Edits to a nanobody against a HigA family antidote

The target is an addiction module HigA family antidote from Betaproteobacteria, possibly a single domain of the protein.

Target sequence: MGMHNPPHPGQLIQHEVIVPLGLSLEQAADKFQVDVQYLGAVLAGQVELSTELAKGLEDAGVSTARAWLAMQSAFDRSRAV

Starting nanobody, numbered sequentially along the chain: QVQLQESGGGLVQPGGSLRLSCAASGSTLRTFSVGWYRQDPGKGRELVALIAPNDRRVYAGSVKGRFTISRDNAKNTVYLEMSSLKPEDTAVYYCNASRKLEGGRYESFWGQGTQVTVSS

Predicted structure:
């Protein structure tokens, strides 16, 4: 039984994308073309990263949609135990 | 200028059900994303459920399968139907309506909150 606990993808978006770009929540929602309340919930780790958000990140040049969805799947597997 | 009024909170036993209502005046909710949030003392508000203008629904993992959000545009009201309630669902529940304005700005309105208490 591992001690690994992968972070929710929202933590990566917050710390590796939003903070370095200096974006407000509203600016990030606009940039990634998703609902602002939904984005806030993802960043707080409360809801899963959707394919819509993964595509919005990719279209903005932030990694690939596949990579983001894989991170969500890894998080989901870590919680399924 | 939108005013939101939550109602439907109260005391309920574990396993029970409640229906929360968020009624709006001053503007239609049809163009808003409406979310239910809850807050424990000393903590920030967390999203519980969200319904977008296109009726897409999003739920926090902790309430999936137990809570249902819905919109009734004729009554200008959004509902949160809560079932299989647990003591950890105890919180003040708030309704938020938000939408994007021209120029990339947003407007957001909060209700006053309604207390839900799940206890024997």
């Amino acid at each position: 039984m591992g001690m690994h606990n992968p972070p929710h993808p929202g933590q990566l978006i917050q710390h590796e994308v939003i903070v370095p770009l200096g974006l407000s929540l509203e600016q990030a929602a606009d940039k990634f073309q998703v609902d602002v309340q939904y984005l806030g919930a993802v960043l707080a780790g409360q809801v899963e990263l959707s394919t819509e958000l993964a595509k919005g990140l990719e279209d903005a040049g932030v990694s690939t949609a596949r990579a983001w969805l894989a991170m969500q799947s890894a998080f989901d597997r870590s919680r399924a135990v | 200028q939108v005013q939101l009024q939550e109602s439907g909170g109260g005391l309920v036993q574990p396993g029970g059900s409640l229906r929360l209502s968020c009624a709006a005046s001053g503007s239609t909710l049809r163009t808003f994303s409406v979310g239910w949030y809850r807050q424990d003392p000393g903590k920030g508000r967390e999203l519980v459920a969200l319904i977008a203008p296109n009726d897409r629904r999003v739920y926090a993992g902790s309430v999936k399968g137990r809570f249902t959000i819905s919109r009734d545009n004729a009554k200008n009201t959004v509902y949160l139907e809560m079932s299989s309630l647990k003591p950890e669902d105890t919180a003040v529940y708030y309704c938020n309506a938000s939408r994007k304005l021209e120029g990339g700005r947003y407007e957001s309105f909060w209700g006053q909150g309604t207390q839900v208490t799940v206890s024997s």

All structures here are computed, and every statement about binding rests on a prediction of the interface, with nothing measured.

1. Val34Gln+Tyr59Asn makes predicted binding far weaker than in the starting nanobody, which serves as the working design. Before the edits, binder Val34 in CDR1 only grazes target Gln37, and binder Tyr59 in CDR2 only grazes target Val47. Afterwards the model cannot place the nanobody on the target with confidence. Such light contacts do not explain so large a loss. Valine and tyrosine at these positions commonly pack within the nanobody itself, so polar amides may disturb the fold that presents the binding surface. Neither edit is kept.

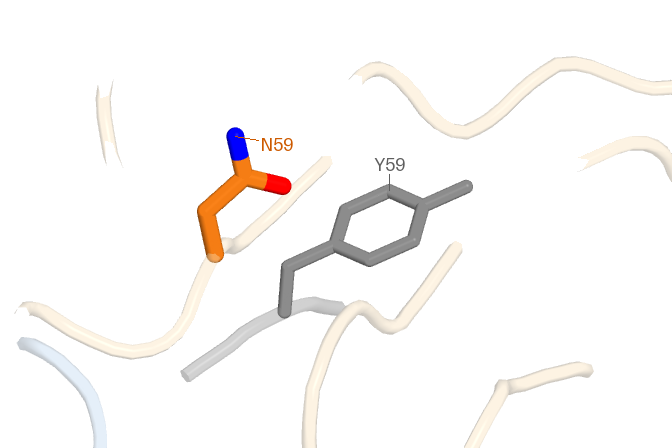
The binder's Tyr59Asn edit has no target residue near enough to draw; close-ups show the old side chain in gray, the new one in orange and target residues in blue. Dashes in these pictures mark polar contacts in a single prediction; the discussion ignores those that don't recur across predictions.

2. With Tyr59Val+Tyr106Trp, computed binding goes down sharply. In the working design, Tyr106 in CDR3 lies against target Glu26 and Val36, while Tyr59 just brushes target Val47. The mutant has no reliable pose from which to read new contacts. Tryptophan stays aromatic but is wider and lacks the hydroxyl, so it may not suit the tyrosine's place, and valine removes the ring at 59 altogether. Either edit could be responsible, and both are dropped.

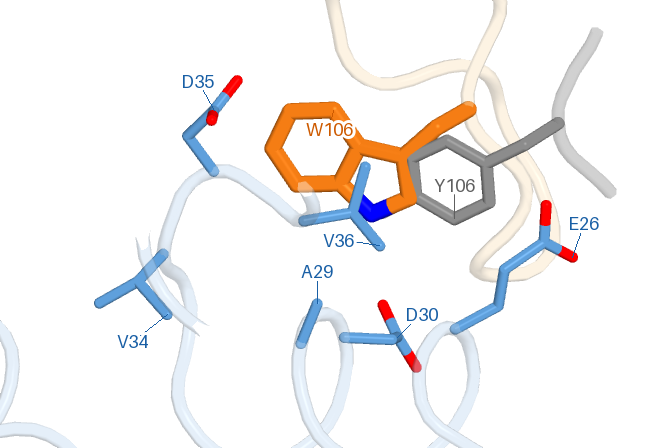
Binder Tyr106Trp is shown with target Glu26, Ala29, Asp30, Val34, Asp35 and Val36.

3. Glu102Ser+Gly103Ala gives stronger predicted binding. Neither CDR3 residue has a steady contact with the target beforehand. Ser102 still has none, and Ala103 makes only a glancing contact with target Asp30, so the contacts explain little of the gain. Removing a negative charge from a loop that approaches the acidic target residues Glu26 and Asp30 may help, as may replacing a flexible glycine with the more restrained alanine. The two effects cannot be separated, and the mutant becomes the working design with both edits.

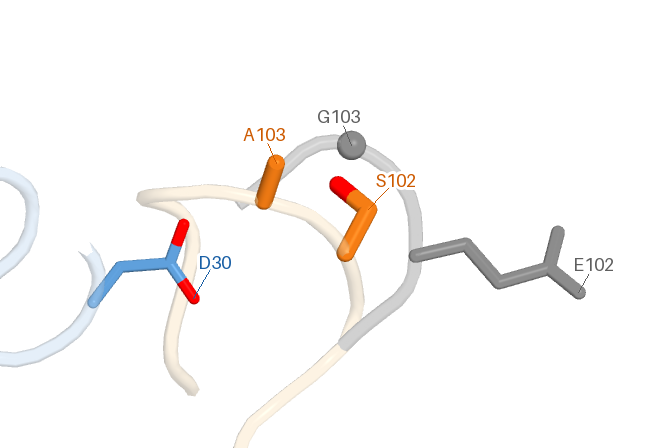
Binder Glu102Ser and Gly103Ala are shown with target Asp30, with the old binder laid onto the new pose.

4. Lys100Tyr+Ala103Arg is much less likely to bind, by the model. Lys100 in CDR3 forms a salt bridge with target Asp30, and Ala103 sits at the edge of the same residue. Tyrosine has no positive charge to maintain that bridge. An arginine at 103 could in principle supply one, but no convincing complex emerges. The loss of the lysine's charge pair is a plausible cause, though a long side chain at 103 could also crowd the loop. The working design is unchanged.

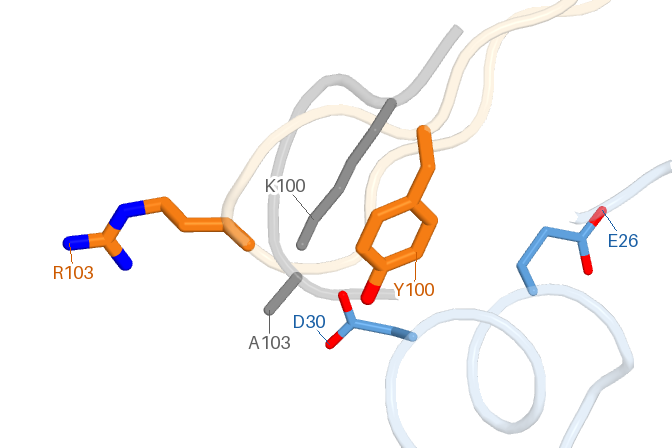
Binder Lys100Tyr and Ala103Arg are shown with target Glu26 and Asp30, with the mutant laid onto the earlier design's pose.

5. Leu50Lys+Tyr106Phe brings a large fall in computed binding. Leu50 in CDR2 rests against target Asp35, Gln37 and Tyr38, and Tyr106 covers target Glu26 and Val36. With both replaced, the model finds no dependable way to dock the nanobody. Lysine puts a charge where leucine offers a nonpolar surface to the target's tyrosine ring, which could be costly even with an aspartate nearby. Phenylalanine removes only a hydroxyl, but it cannot be assumed harmless. Both edits are discarded.

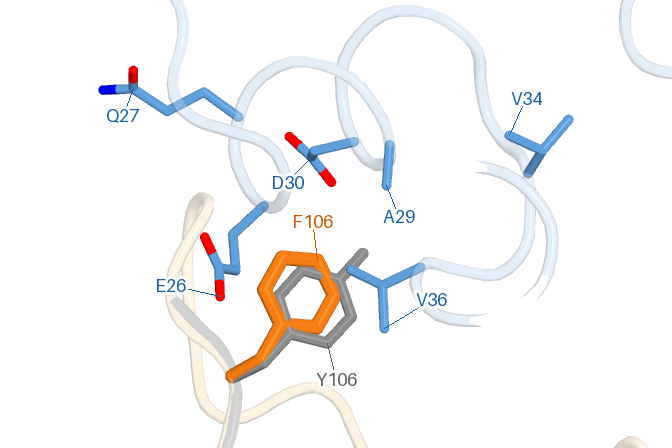
Binder Tyr106Phe is shown with target Glu26, Gln27, Ala29, Asp30, Val34 and Val36, with the mutant laid onto the earlier design's pose.

6. For Ser33Asn+Ser98Tyr, predicted binding is far weaker. Ser33 in CDR1 hydrogen bonds to target Asp35 and has a backbone hydrogen bond with target Gln37, while Ser98 in CDR3 also hydrogen bonds to Gln37. Both replacements can form hydrogen bonds, yet the mutant's position on the target is left uncertain. Size is a likely problem: serine makes its bonds at short range, and an amide or an aromatic ring needs more room between the two proteins. The serines stay.

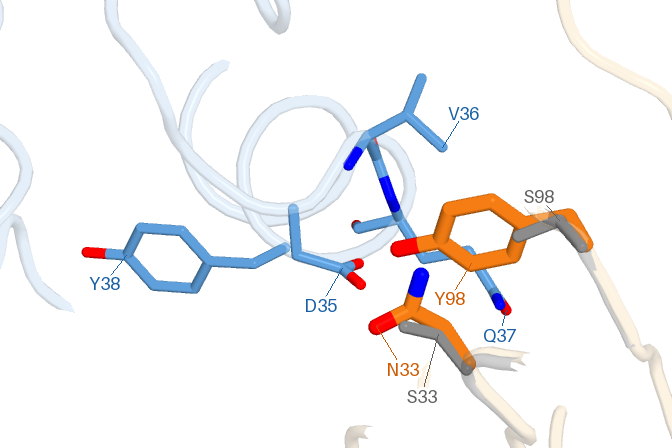
Binder Ser33Asn and Ser98Tyr are shown with target Asp35, Val36, Gln37 and Tyr38, with the mutant laid onto the earlier design's pose.

7. Under Ala52Leu+Gly104Ala, computed binding goes up. Ala52 in CDR2 makes no lasting contact with the target, whereas the longer leucine reaches and packs against target Asp35. Gly104 in CDR3 skims target Glu26, Gln27 and Asp30, and the alanine's methyl group settles against Gln27. Elsewhere, framework Gly61 gains a backbone-to-backbone hydrogen bond with target Gln46. The added carbon atoms appear to fill spare room beside existing contacts, although the share of each edit is unknown. Both are carried into the working design.

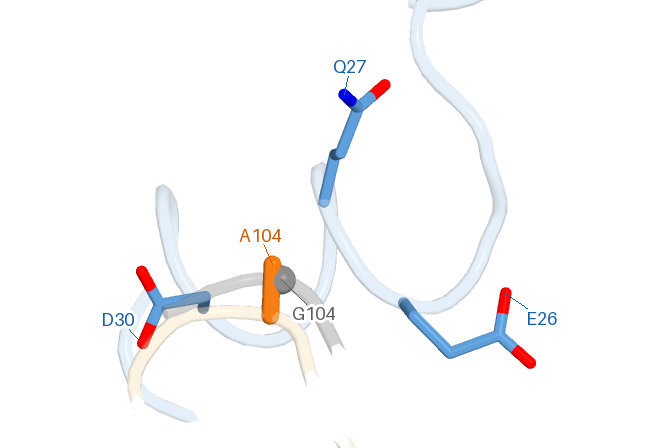
Binder Gly104Ala is shown with target Glu26, Gln27 and Asp30.

8. Thr28Ser+Arg30Ile leaves predicted binding about the same. These CDR1 positions have no steady contact with the target before or after the edits. Even exchanging a charged arginine for a hydrophobic isoleucine makes little difference, which suggests that this stretch of the loop lies outside the interface. The edits are not adopted.

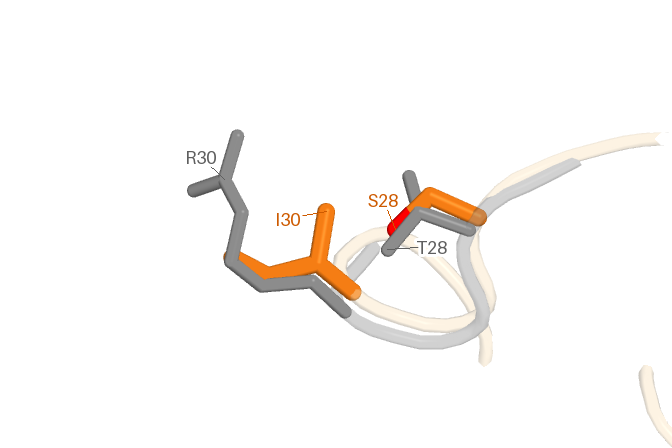
Binder Thr28Ser and Arg30Ile are shown, with no target residue close enough to be drawn.

9. Gly35Ala+Leu50Asn sends computed binding steeply down. Binder position 35 in CDR1 is in marginal contact with target Gln37 as either glycine or alanine. The clearer change is at 50, where leucine packs against target Gln37 and Tyr38 but asparagine only brushes those residues and Asp35. Binder Ser33 gains a hydrogen bond to Gln37, which does not make up the loss. A shorter, polar side chain probably fills the leucine's space poorly, though the new methyl at 35 may also contribute. Neither edit goes forward.

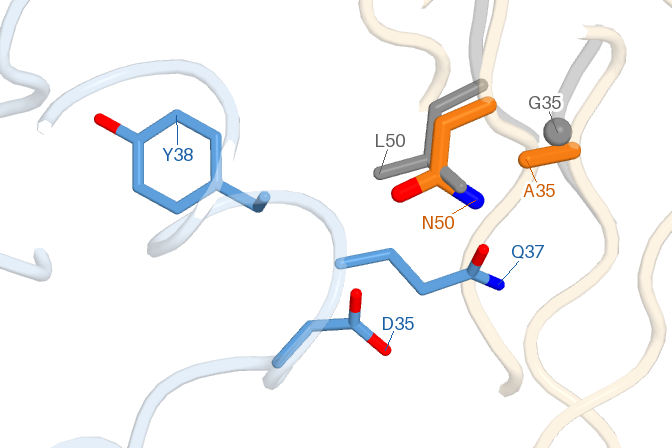
Binder Gly35Ala and Leu50Asn are shown with target Asp35, Gln37 and Tyr38.

10. The model rates Leu52Met+Val58Gly as less likely to bind. Met52 still lies against target Asp35, as the leucine does. Val58 in CDR2, however, packs against target Tyr38 and Val47, and glycine has no side chain to keep either contact. Uncovering this hydrophobic patch is the more evident explanation, although the flexible methionine may carry a cost of its own. The working design retains Leu52 and Val58.

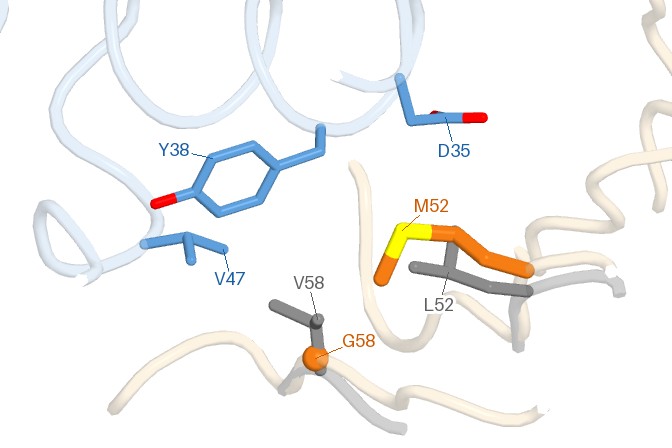
Binder Leu52Met and Val58Gly are shown with target Asp35, Tyr38 and Val47.

11. With Phe32Tyr+Val58Ile, computed binding is essentially unchanged. Position 32 in CDR1 makes no steady target contact with either ring. Ile58 packs against target Tyr38 and Val47 just as valine does. Taken with the glycine mutant, this suggests that the patch needs a hydrophobic side chain to cover it, but that an extra carbon adds little. The working design stays as it is.

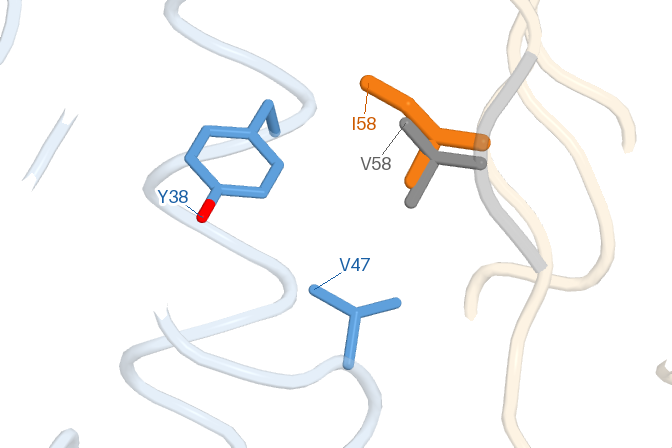
Binder Val58Ile is shown with target Tyr38 and Val47.

12. Ser33Glu+Leu52Met makes predicted binding much weaker. In the working design both residues meet target Asp35, Ser33 through a hydrogen bond and Leu52 through packing, and Ser33 also has its backbone hydrogen bond with target Gln37. The mutant yields no trustworthy pose. Glutamate would put a longer, negatively charged side chain beside the aspartate, replacing a hydrogen bond with repulsion. Since Met52 keeps its contact in mutant 10, Glu33 is the likelier cause, though it is not tested alone. Both edits are set aside.

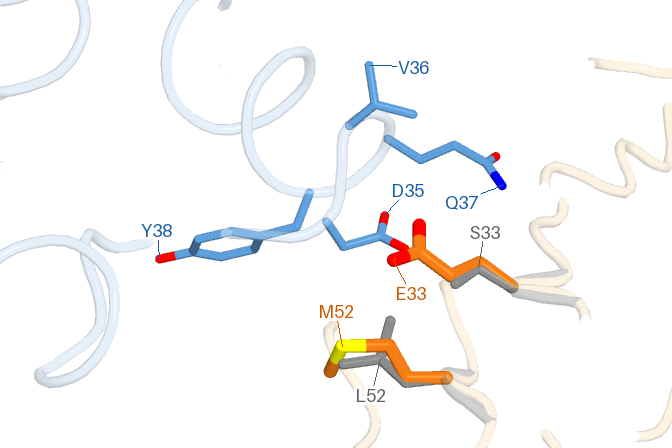
Binder Ser33Glu and Leu52Met are shown with target Asp35, Val36, Gln37 and Tyr38, with the mutant laid onto the earlier design's pose.

13. Leu52Lys+Lys100Arg lowers computed binding by a wide margin. Leu52 packs against target Asp35 and Lys100 pairs with target Asp30, so each edit offers a positive side chain to an aspartate. Even so, the model no longer settles on a complex, and charge alone does not explain why. Lysine may lose the leucine's nonpolar fit, or arginine's longer reach and broad tip may not suit the existing salt bridge. Neither replacement is retained.

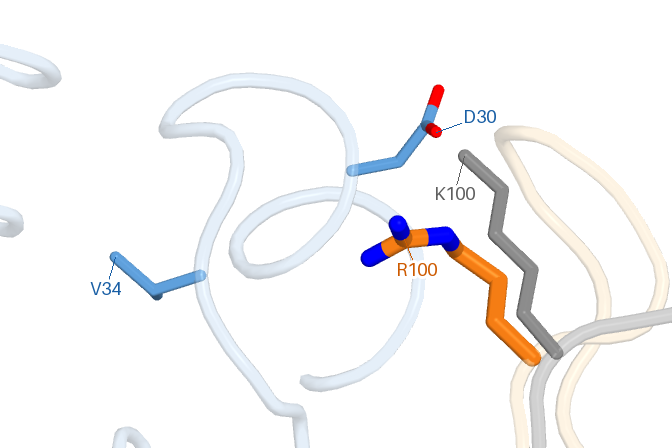
Binder Lys100Arg is shown with target Asp30 and Val34, with the mutant laid onto the earlier design's pose.

14. Predicted binding is weaker for Leu50Ala+Ser98Met. Alanine at 50 loses the leucine's packing against target Tyr38 and keeps only a faint contact with Gln37. Met98 gives up the serine's hydrogen bond to target Gln37 and instead packs against Val36 and Gln37, while binder Asn96 in CDR3 gains a backbone hydrogen bond with Gln37. A flexible, larger side chain can evidently be accommodated at 98 in this pose, but the new contacts seem not to repay what is lost at the two positions. The mutant is passed over.

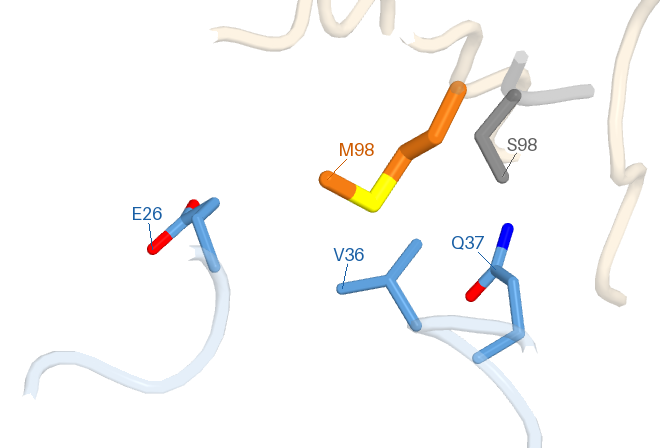
Binder Ser98Met is shown with target Glu26, Val36 and Gln37.

15. Arg56Lys+Ser98Ala is about as likely to bind as the working design, by the model. Lys56 in CDR2 preserves the arginine's salt bridge with target Glu52. Ala98 exchanges the serine's hydrogen bond for packing against target Gln37. Meanwhile, binder Ser33 picks up a hydrogen bond to Gln37, and framework Glu46 comes to rest against target Gln46. Either positive residue seems to serve at 56, and the hydroxyl at 98 appears dispensable when the side chain stays small, perhaps because Ser33 compensates. With no gain, the edits are left out.

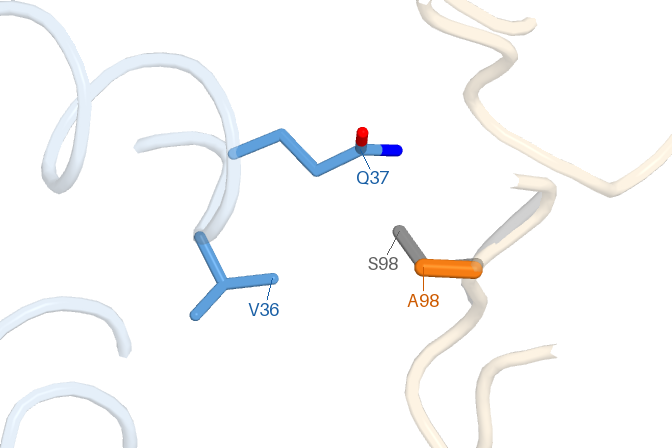
Binder Ser98Ala is shown with target Val36 and Gln37.

16. Computed binding goes down with Leu50Val+Ala103Pro. Valine still packs against target Gln37 but no longer against Tyr38. Pro103 has the same light contact with target Asp30 as alanine, and binder Ser98 shifts from hydrogen bonding with Gln37 to simply packing against it. As with the asparagine and alanine mutants at 50, weaker predicted binding accompanies lost packing on Tyr38, which suggests that leucine's reach matters. Proline could also be distorting CDR3. The working design keeps Leu50 and Ala103.

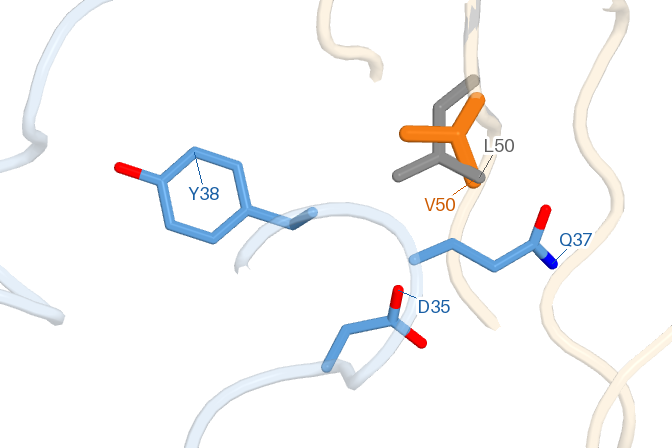
Binder Leu50Val is shown with target Asp35, Gln37 and Tyr38.

17. Ser98Trp+Ala104Glu is far less likely to bind, by the model. Beforehand, Ser98 hydrogen bonds to target Gln37 and Ala104 packs against target Gln27; afterwards, no pose is predicted with confidence. Tryptophan, like tyrosine at the same position, may be too bulky and rigid for a space that accepts serine, alanine and even a flexible methionine. Glutamate at 104 also brings negative charge near target Glu26 and Asp30. Either could upset the interface, and both are dropped.

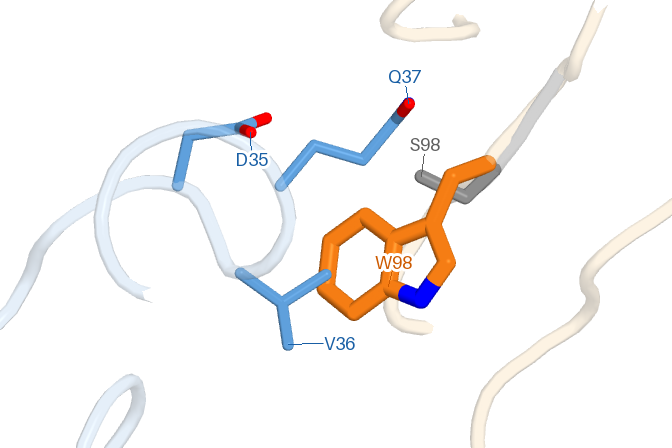
Binder Ser98Trp is shown with target Asp35, Val36 and Gln37, with the mutant laid onto the earlier design's pose.

The best design overall is mutant 7, which differs from the start by Ala52Leu+Glu102Ser+Gly103Ala+Gly104Ala. Its predicted binding is far stronger than that of the starting nanobody, although the model is only moderately confident of the interface.

Final sequence: QVQLQESGGGLVQPGGSLRLSCAASGSTLRTFSVGWYRQDPGKGRELVALILPNDRRVYAGSVKGRFTISRDNAKNTVYLEMSSLKPEDTAVYYCNASRKLSAARYESFWGQGTQVTVSS

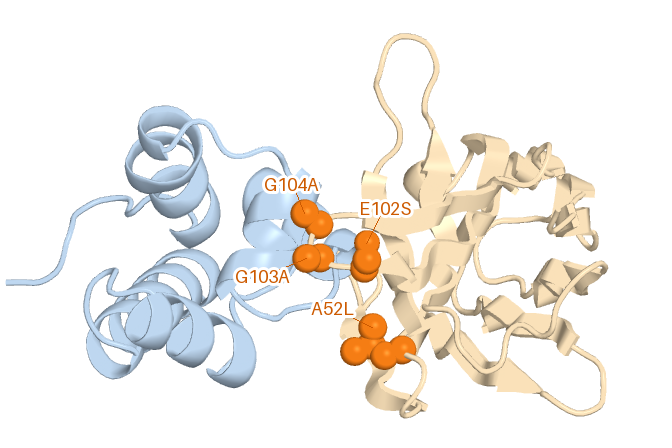
The whole final complex is shown with the target in pale blue, the binder in pale orange and the side chains that differ from the start as orange spheres.

The predictions favor a binder that fits closely around the target's stretch from Asp35 to Tyr38, with Gln37 at the center. Binder Ser33, framework Tyr37 and Ser98 provide the hydrogen bonds here, and small side chains appear best at 33 and 98, with alanine also tolerated at 98. Nonpolar packing surrounds them: Leu50 against target Gln37 and Tyr38, Leu52 against Asp35, and valine or isoleucine at 58 against Tyr38 and Val47. The framework extends this surface, with Leu47 against target Ala41 and backbone hydrogen bonds from Leu47 and Gly61 to target Gln46, though these framework positions are never varied.

Toward the edges, the modelled complex pairs positive binder residues with the target's acids: Lys100 with Asp30, arginine or lysine at 56 with Glu52, and framework Lys64 with Glu48. Along the target helix carrying Glu26, Gln27 and Asp30, the predictions favor a CDR3 with small, uncharged residues at 102 to 104, and Tyr106 lying against target Glu26 and Val36.

Because every mutant carries paired edits, the cautions for individual positions are inferences. The predictions argue against shortening Leu50 or making it polar, removing the side chain at 58, placing large rings at 98, and putting glutamate at 33 or 104 near the target's acids. They also favor leaving binder Val34, Tyr59, Lys100 and Tyr106 as they are. Adding positive charge near a target aspartate is not enough by itself, and the computed gains come with modest, uncharged replacements beside contacts that are already in place.